# Editing a minibinder against a Streptomyces DUF3224 domain-containing protein

Target sequence: MANLHLKTLKCIETEDWVGNDDPKLAVNGQNILLPSMGGGQKYAIDEYHAFDGEVTITLHEADGLPGDRSDLLGSHTLTEEGSGILNFTKDGANYQLSYTLTRS

Starting binder: QRLTAYADGRPVARISARRVDGRTQYVLRKAPNGAPLTDAQVRTFLEALRRRGNKEFDFELEDGRTLRATVRPQ

Predicted starting complex, target first:
């Protein structure tokens, strides 16, 4: 069993560099509710996700059509235990997600 | 499905369970009132919950508190 602790999402730079984004963070395809975010803002997620196997974390920006892959800001698949920061930097955006992954 | 974990009659965590590709994923958020669950206590509780299969149960923490996981009503 794996436990993913999602700590904080930090917006360093929005996709269009001005105003706010509507980020959509997903863990194995399941969306996490996030507020609108602009540069310099942090959001405490503080969620614990328990699952079997690997975990894929994606971040999208939501002002495209549903399912539009042009809105993808980054994707990470985690298998190893550890703590770290995931960077989502596609299309001019810059987001950082702090996390801890443990396995038992 | 949704569960609430109670300690001393107060909610300390909310848990969601979802089926993803034939596997069950659990999501826990601590209650906003600052309930004192450590990261290790959360992890151990989720391990117990996974073994119980998303059913109501009591789980004893090492600090003497009992977490009661119950199906969340409307």
């Amino acid at each position: 069993m794996a436990n993913l602790h999602l700590k904080t999402l930090k917006c360093i730079e929005t996709e269009d560099w001005v105003g706010n984004d509507d980020p959509k963070l997903a863990v194995n395809g399941q969306n996490i509710l996030l507020p609108s975010m602009g540069g310099g803002q942090k959001y405490a997620i503080d969620e614990y996700h328990a699952f079997d196997g690997e975990v894929t974390i994606t971040l999208h920006e939501a002002d495209g059509l549903p399912g539009d892959r042009s809105d993808l800001l980054g994707s990470h698949t985690l298998t190893e235990e550890g703590s770290g920061i995931l960077n989502f930097t596609k299309d001019g955006a810059n987001y950082q997600l702090s996390y801890t992954l443990t396995r038992s | 499905q949704r569960l609430t974990a109670y300690a001393d009659g107060r909610p300390v965590a909310r848990i969601s369970a979802r089926r993803v590709d034939g596997r069950t994923q659990y999501v826990l958020r601590k209650a906003p009132n600052g309930a004192p669950l450590t990261d290790a206590q959360v992890r151990t509780f989720l391990e117990a919950l996974r073994r119980r299969g998303n059913k109501e149960f009591d789980f004893e923490l090492e600090d003497g508190r009992t977490l009661r996981a119950t199906v969340r009503p409307q």

All structures and effects on binding described here were predicted by computation, not measured in a laboratory.

## Variant 1: K30->F

With K30->F, the binder was predicted to grip the target far worse than the starting design, which remained the incumbent. K30, on the binder's third strand, had hydrogen-bonded to target Y48 and lain against it. Phenylalanine's side chain cannot form that bond, which may explain why the variant could not be placed reliably on the target.

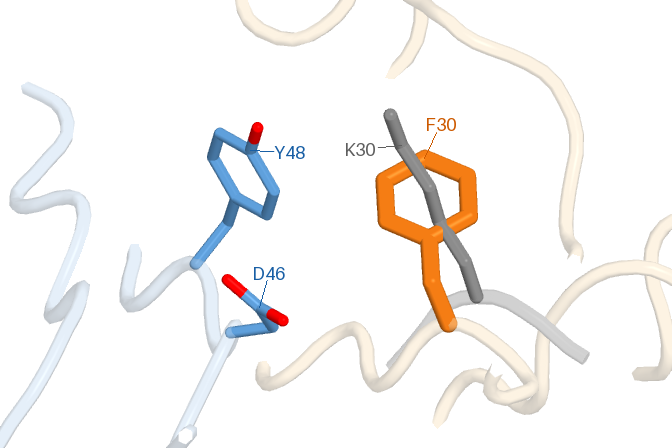
K30->F, with the old side chain in gray, the new one in orange, and target D46 and Y48 in blue. Only one of the repeated predictions is pictured each time, with dashes for its possible hydrogen bonds; a bond that most other predictions lack is treated as absent in the text.

## Variant 2: V27->R, L28->V, R43->A and P73->V

As modelled, these edits were a large loss for binding, leaving no dependable complex. On the third strand, V27 had rested against target E47 and H49, and L28 against target Y48. R43, on the binder's helix, had touched target N3 and T102, while loop residue P73 had no lasting contact. Disrupted packing was plausible, but no single edit could be blamed.

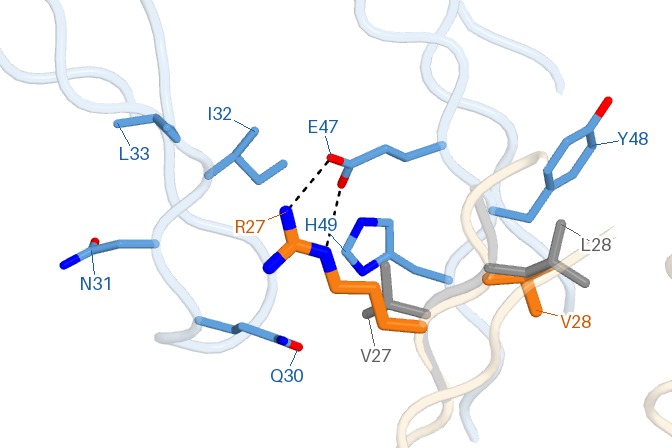
V27->R and L28->V beside target Q30, E47, Y48 and H49.

## Variant 3: L28->R

Given L28->R, the binder was expected to bind far worse, and its position became uncertain. L28 had joined target Y48 through both a backbone-to-backbone hydrogen bond and packing. Arginine offers the same backbone groups, so its long, charged side chain was probably a poor replacement for nonpolar leucine.

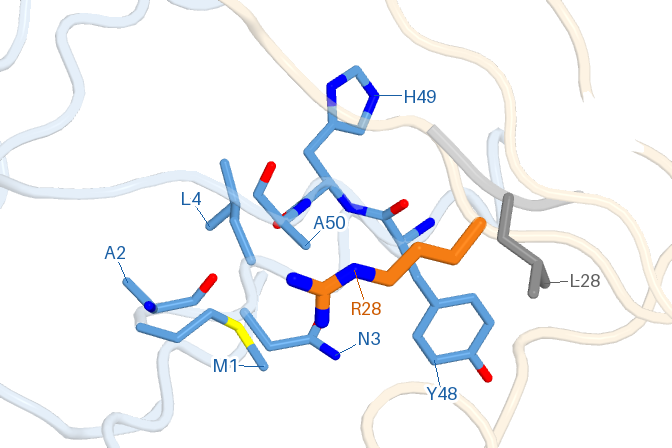
L28->R superimposed on the earlier design's pose, near target N3, Y48 and A50.

## Variant 4: R14->F, A40->E, L46->F and N54->D

This variant looked like a better binder than the incumbent in the prediction, and all four edits were carried forward. On the helix, L46 had touched only target A50, whereas the larger ring of F46 also reached target N3 and Y48. Binder Y26 gained packing against target A50.

Binder positions 14 (second strand), 40 (helix) and 54 (loop) made no persistent contact before or after. The ring was a tempting explanation, but this comparison could not isolate it.

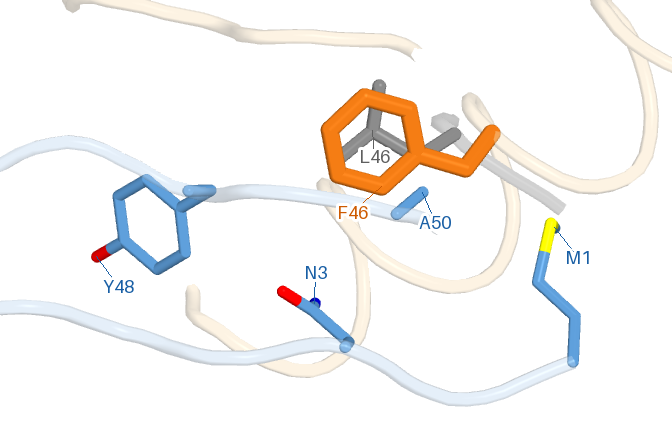
L46->F among target M1, N3, Y48 and A50.

## Variant 5: R29->M and D39->G

Once these edits were made, predicted binding was far poorer, with no convincing bound arrangement. Third-strand R29 had formed a salt bridge with target E47, and helical D39 a hydrogen bond with target Y48. Methionine lacks the charge, while glycine lacks a side chain and can loosen a helix. Either edit could have caused the loss.

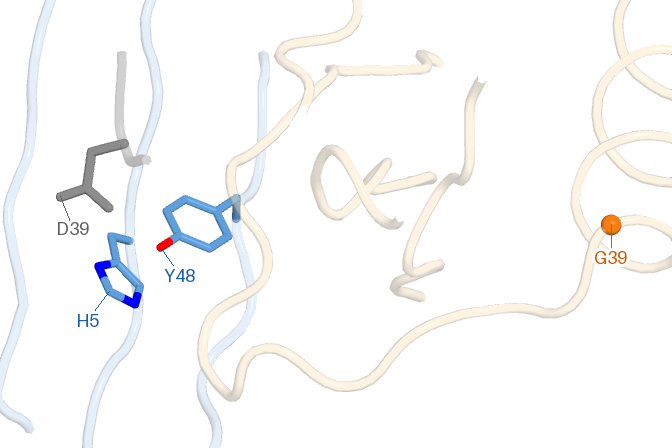
D39->G overlaid on the earlier design's pose, with target H5 and Y48.

## Variant 6: Q25->L

With Q25->L, the binder's computed grip was much worse, and it found no reliable position. Q25, on the third strand, had leaned against target F51. Leucine would ordinarily suit an aromatic neighbor, so that contact did not explain the result.

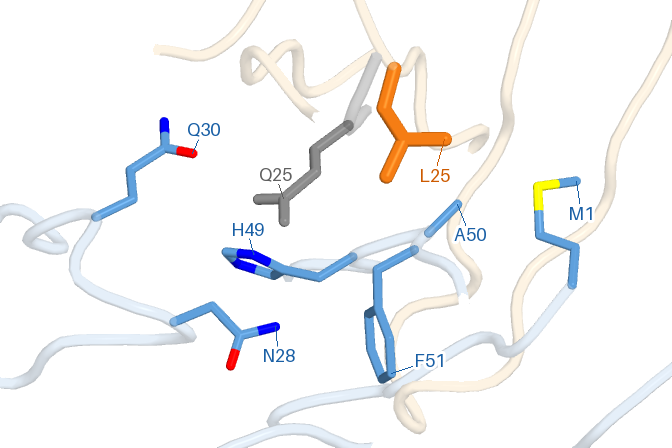
Q25->L placed on the earlier design's pose, near target Q30, H49 and F51.

## Variant 7: F46->L

Judged by the prediction, F46->L was close to a non-event for binding, and the incumbent kept F46. Restoring leucine preserved the contact with target A50 but gave up target N3 and Y48, along with binder Y26's packing against A50. Those extra contacts were apparently dispensable here, suggesting that the other edits in variant 4 had contributed to its gain.

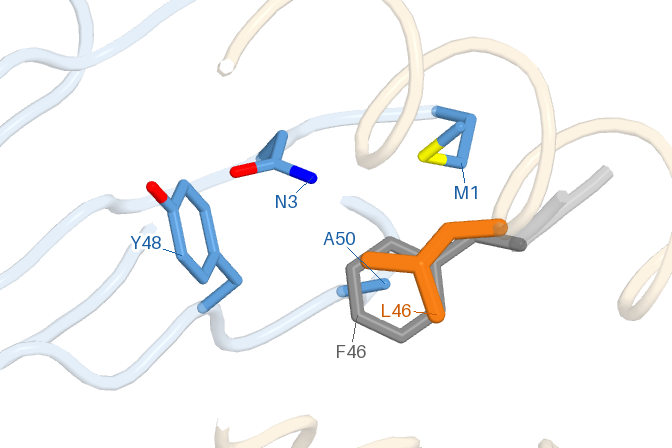
F46->L with target M1, N3, Y48 and A50.

## Variant 8: V27->L

A binder given V27->L was predicted to bind far worse. Leucine lay against target E47 and H49 just as valine had, so the contacts offered no explanation. Valine's compact, beta-branched shape, which favors strands, may have suited this site better.

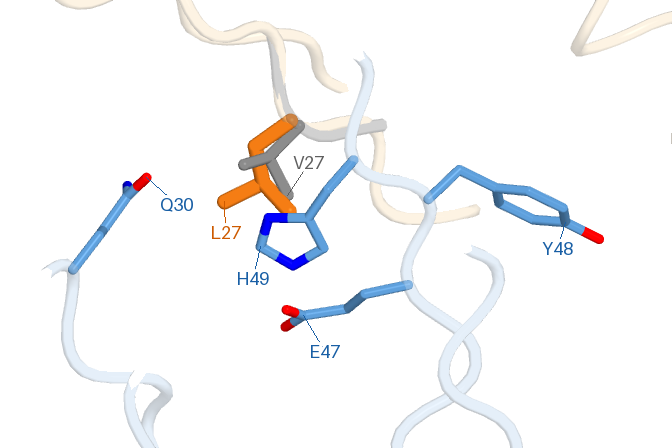
V27->L beside target Q30, E47, Y48 and H49.

## Variant 9: F46->V

The modelled F46->V variant looked like a much worse binder than the incumbent. Valine touched target A50 but not N3 or Y48, and binder Q25 and Y26 lost their packing against target F51 and A50, respectively. Leucine had surrendered most of the same contacts without penalty, so valine's shorter reach or its weaker preference for helices was a likelier cause.

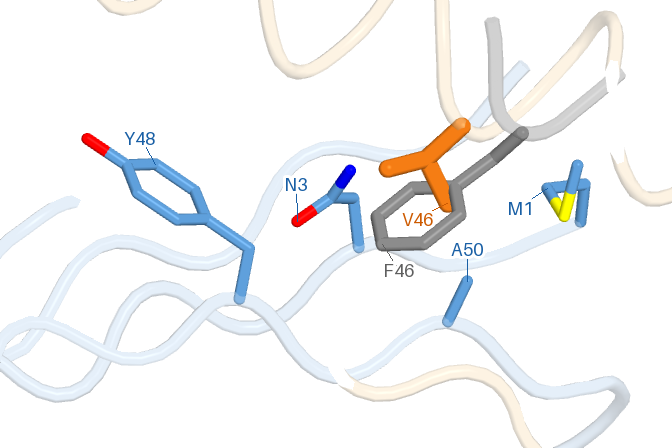
F46->V near target M1, N3, Y48 and A50.

## Variant 10: R18->E and R43->D

After these charge reversals, binding was expected to be far poorer, and no trustworthy complex emerged. R18, on the second strand, had hydrogen-bonded to and packed against target Q30, while R43 had only grazed target N3 and T102. Shorter, acidic side chains might have missed those partners or been repelled by the target's acidic groups, but the edits' effects could not be separated.

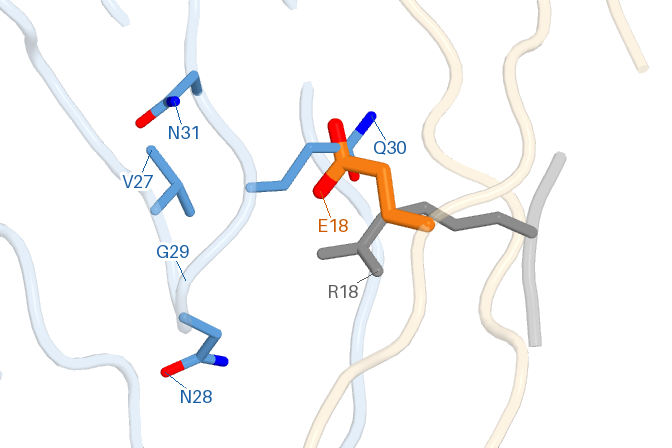
R18->E overlaid on the earlier design's pose, beside target N28, Q30 and N31.

## Variant 11: G53->E and E62->D

With these edits, the binder was predicted to grip the target better, and it became the incumbent. Neither loop position had a lasting target contact before or after. Elsewhere, binder D39 traded its hydrogen bond to target Y48 for a hydrogen bond and packing with target H5, and binder R43 reached target M1. Binder R18 and Q25 stopped packing against target Q30 and F51. The benefit seemed indirect and could not be assigned to either edit.

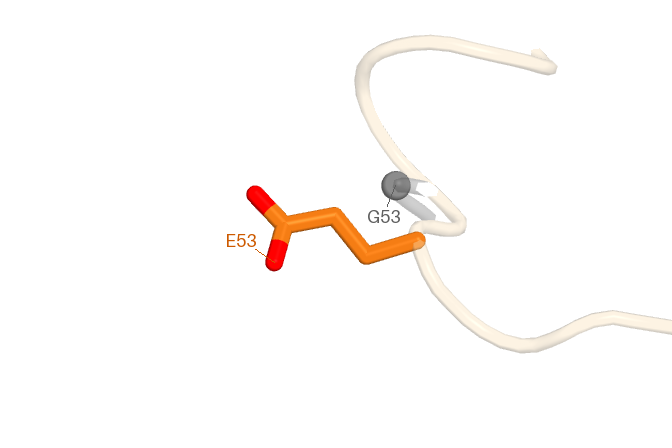
G53->E, with no target residue close enough to draw.

## Variant 12: L28->T and F46->L

By the computed result, this pair was a large loss for binding, leaving the binder's placement unresolved. L28 had lain against target Y48, and F46 against target M1, N3, Y48 and A50. Because F46->L had been tolerated alone, suspicion fell on the smaller, more polar threonine, although that earlier test had used a different incumbent.

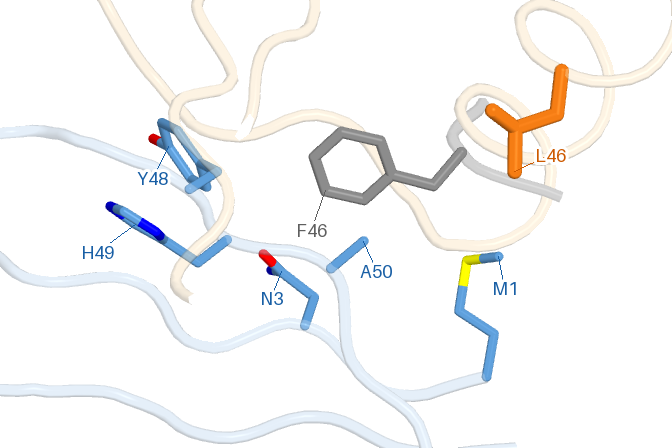
F46->L superimposed on the earlier design's pose, with target M1, N3, Y48, H49 and A50.

## Variant 13: R2->E

Given R2->E, the binder was expected to bind better, and the edit joined the incumbent. Neither residue at this first-strand position made steady contact with the target, but binder K30 regained its hydrogen bond to target Y48. The gain belonged to this edit alone, perhaps acting through overall charge or a small adjustment of the fold.

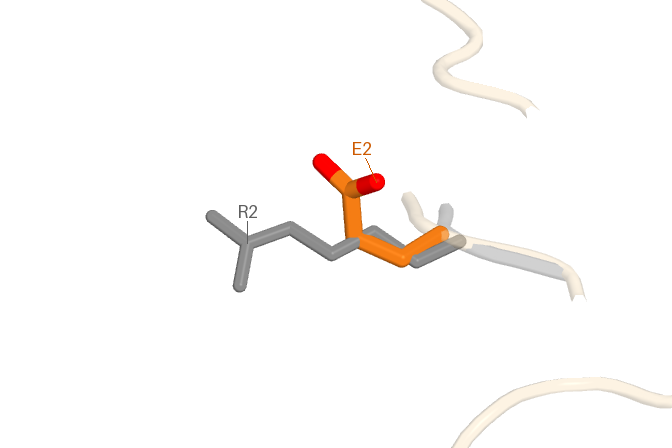
R2->E, with no target residue within drawing distance.

## Variant 14: V27->R, L28->V, E40->A and F46->L

In the model, this variant looked like a far worse binder than the incumbent. R27 formed a salt bridge with target E47 and still touched target H49. However, V28 kept only its backbone hydrogen bond to target Y48, L46 merely brushed target N3, Y48 and A50, and A40 lost a faint contact with target T102. The new salt bridge apparently could not offset the thinner packing, though individual effects remained unknown.

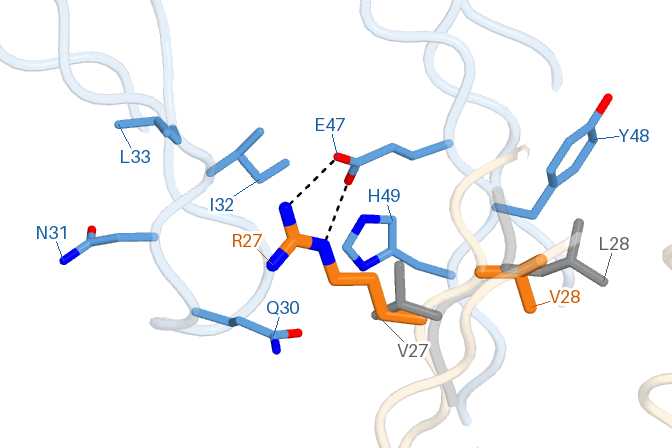
V27->R and L28->V near target Q30, E47, Y48 and H49.

## Variant 15: Y26->F, R43->K, F46->H and R50->H

When these edits were made, computed binding was far poorer. On the third strand, F26 retained the backbone hydrogen bond to target A50. On the helix, R43 had spread across target M1 to N3 and T102 to S104, but lysine touched only N3. H46 hydrogen-bonded to target N3 yet packed less widely than phenylalanine, and H50 kept target M1 but lost the salt bridge to target D52. Binder D39 also let go of target H5. Together, the edits probably weakened the helix's hold.

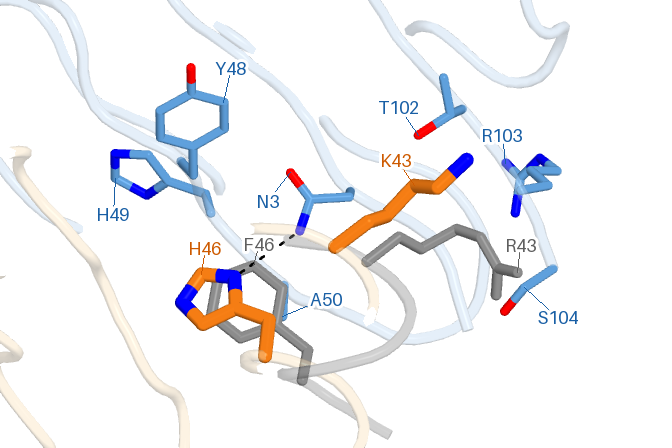
F46->H and R43->K with target N3, Y48, A50 and T102.

## Variant 16: Q25->Y, E40->A, R43->N and R50->G

With these edits, the binder's predicted grip was far worse. Y25 reached target F51, which Q25 had ceased to touch, and N43 hydrogen-bonded to target N3 and T102. Against that, R43's broad packing disappeared, A40 no longer brushed target T102, and G50 lost both target M1 and D52. As in variant 15, replacing both long helical arginines was a plausible but unisolated cause.

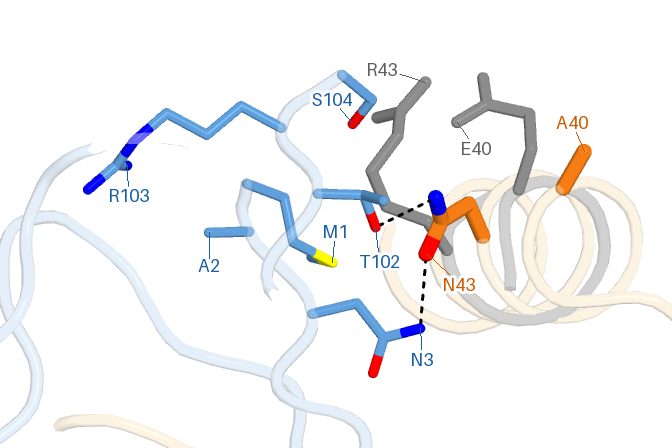
R43->N and E40->A beside target M1, N3, T102 and S104.

## Variant 17: A69->N

As predicted by the model, A69->N was a large loss for binding, with no credible docked structure. A69 sat on the binder's fifth strand without a persistent target contact, so the interface did not explain the result. A larger, polar side chain may have disturbed the binder's own fold.

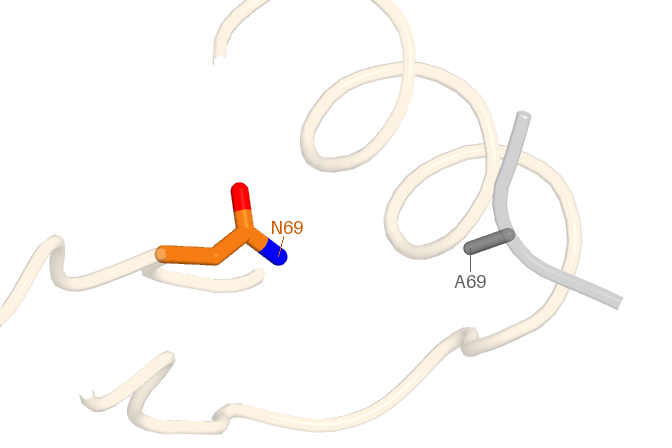
A69->N overlaid on the earlier design's pose, with no target residue near enough to draw.

## The final design

The best design was variant 13, carrying R2->E, R14->F, A40->E, L46->F, G53->E, N54->D and E62->D. It was predicted to bind far better than the starting design, with a confidently modelled interface.

Final binder: QELTAYADGRPVAFISARRVDGRTQYVLRKAPNGAPLTDEQVRTFFEALRRREDKEFDFELDDGRTLRATVRPQ

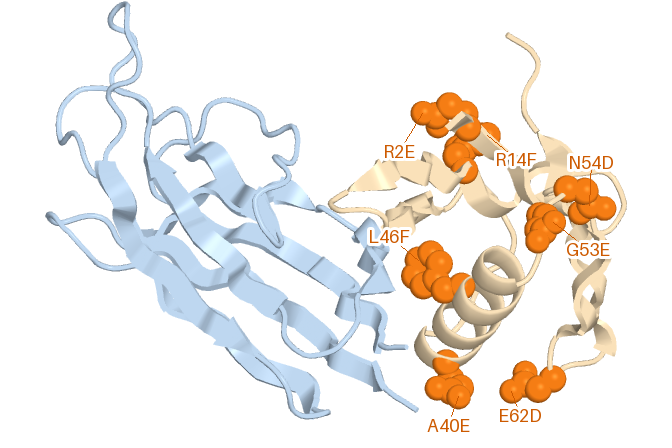
The whole final complex, with the target in pale blue, the binder in pale orange, and side chains that differ from the start as orange spheres.

## What this target wants from a binder

The predictions favored a binder strand paired with the target's strand, through backbone hydrogen bonds from Y26 and L28 to target A50 and Y48. Along it, they favored compact V27 against target E47 and H49, nonpolar L28 and hydrogen-bonding K30 against target Y48, and positive R29 opposite target E47. Binder R23 added a salt bridge to target D52.

On the helix, the favored design placed polar D39 by target H5, nonpolar V42 on target Y48, long R43 across the target's chain ends, and positive R50 by target D52. Binder position 46 suited a sizable hydrophobic residue, phenylalanine or leucine rather than valine. Support for R29, D39, R43 and R50 came only from combined edits, and R23 and V42 were never varied.

The predictions argued against replacing these contact residues even with similar ones, position 46 aside, and against Q25->L and A69->N. Every predicted improvement made the binder more negative at positions without steady target contact, whereas placing acids at contacting positions 18 and 43 together was strongly disfavored.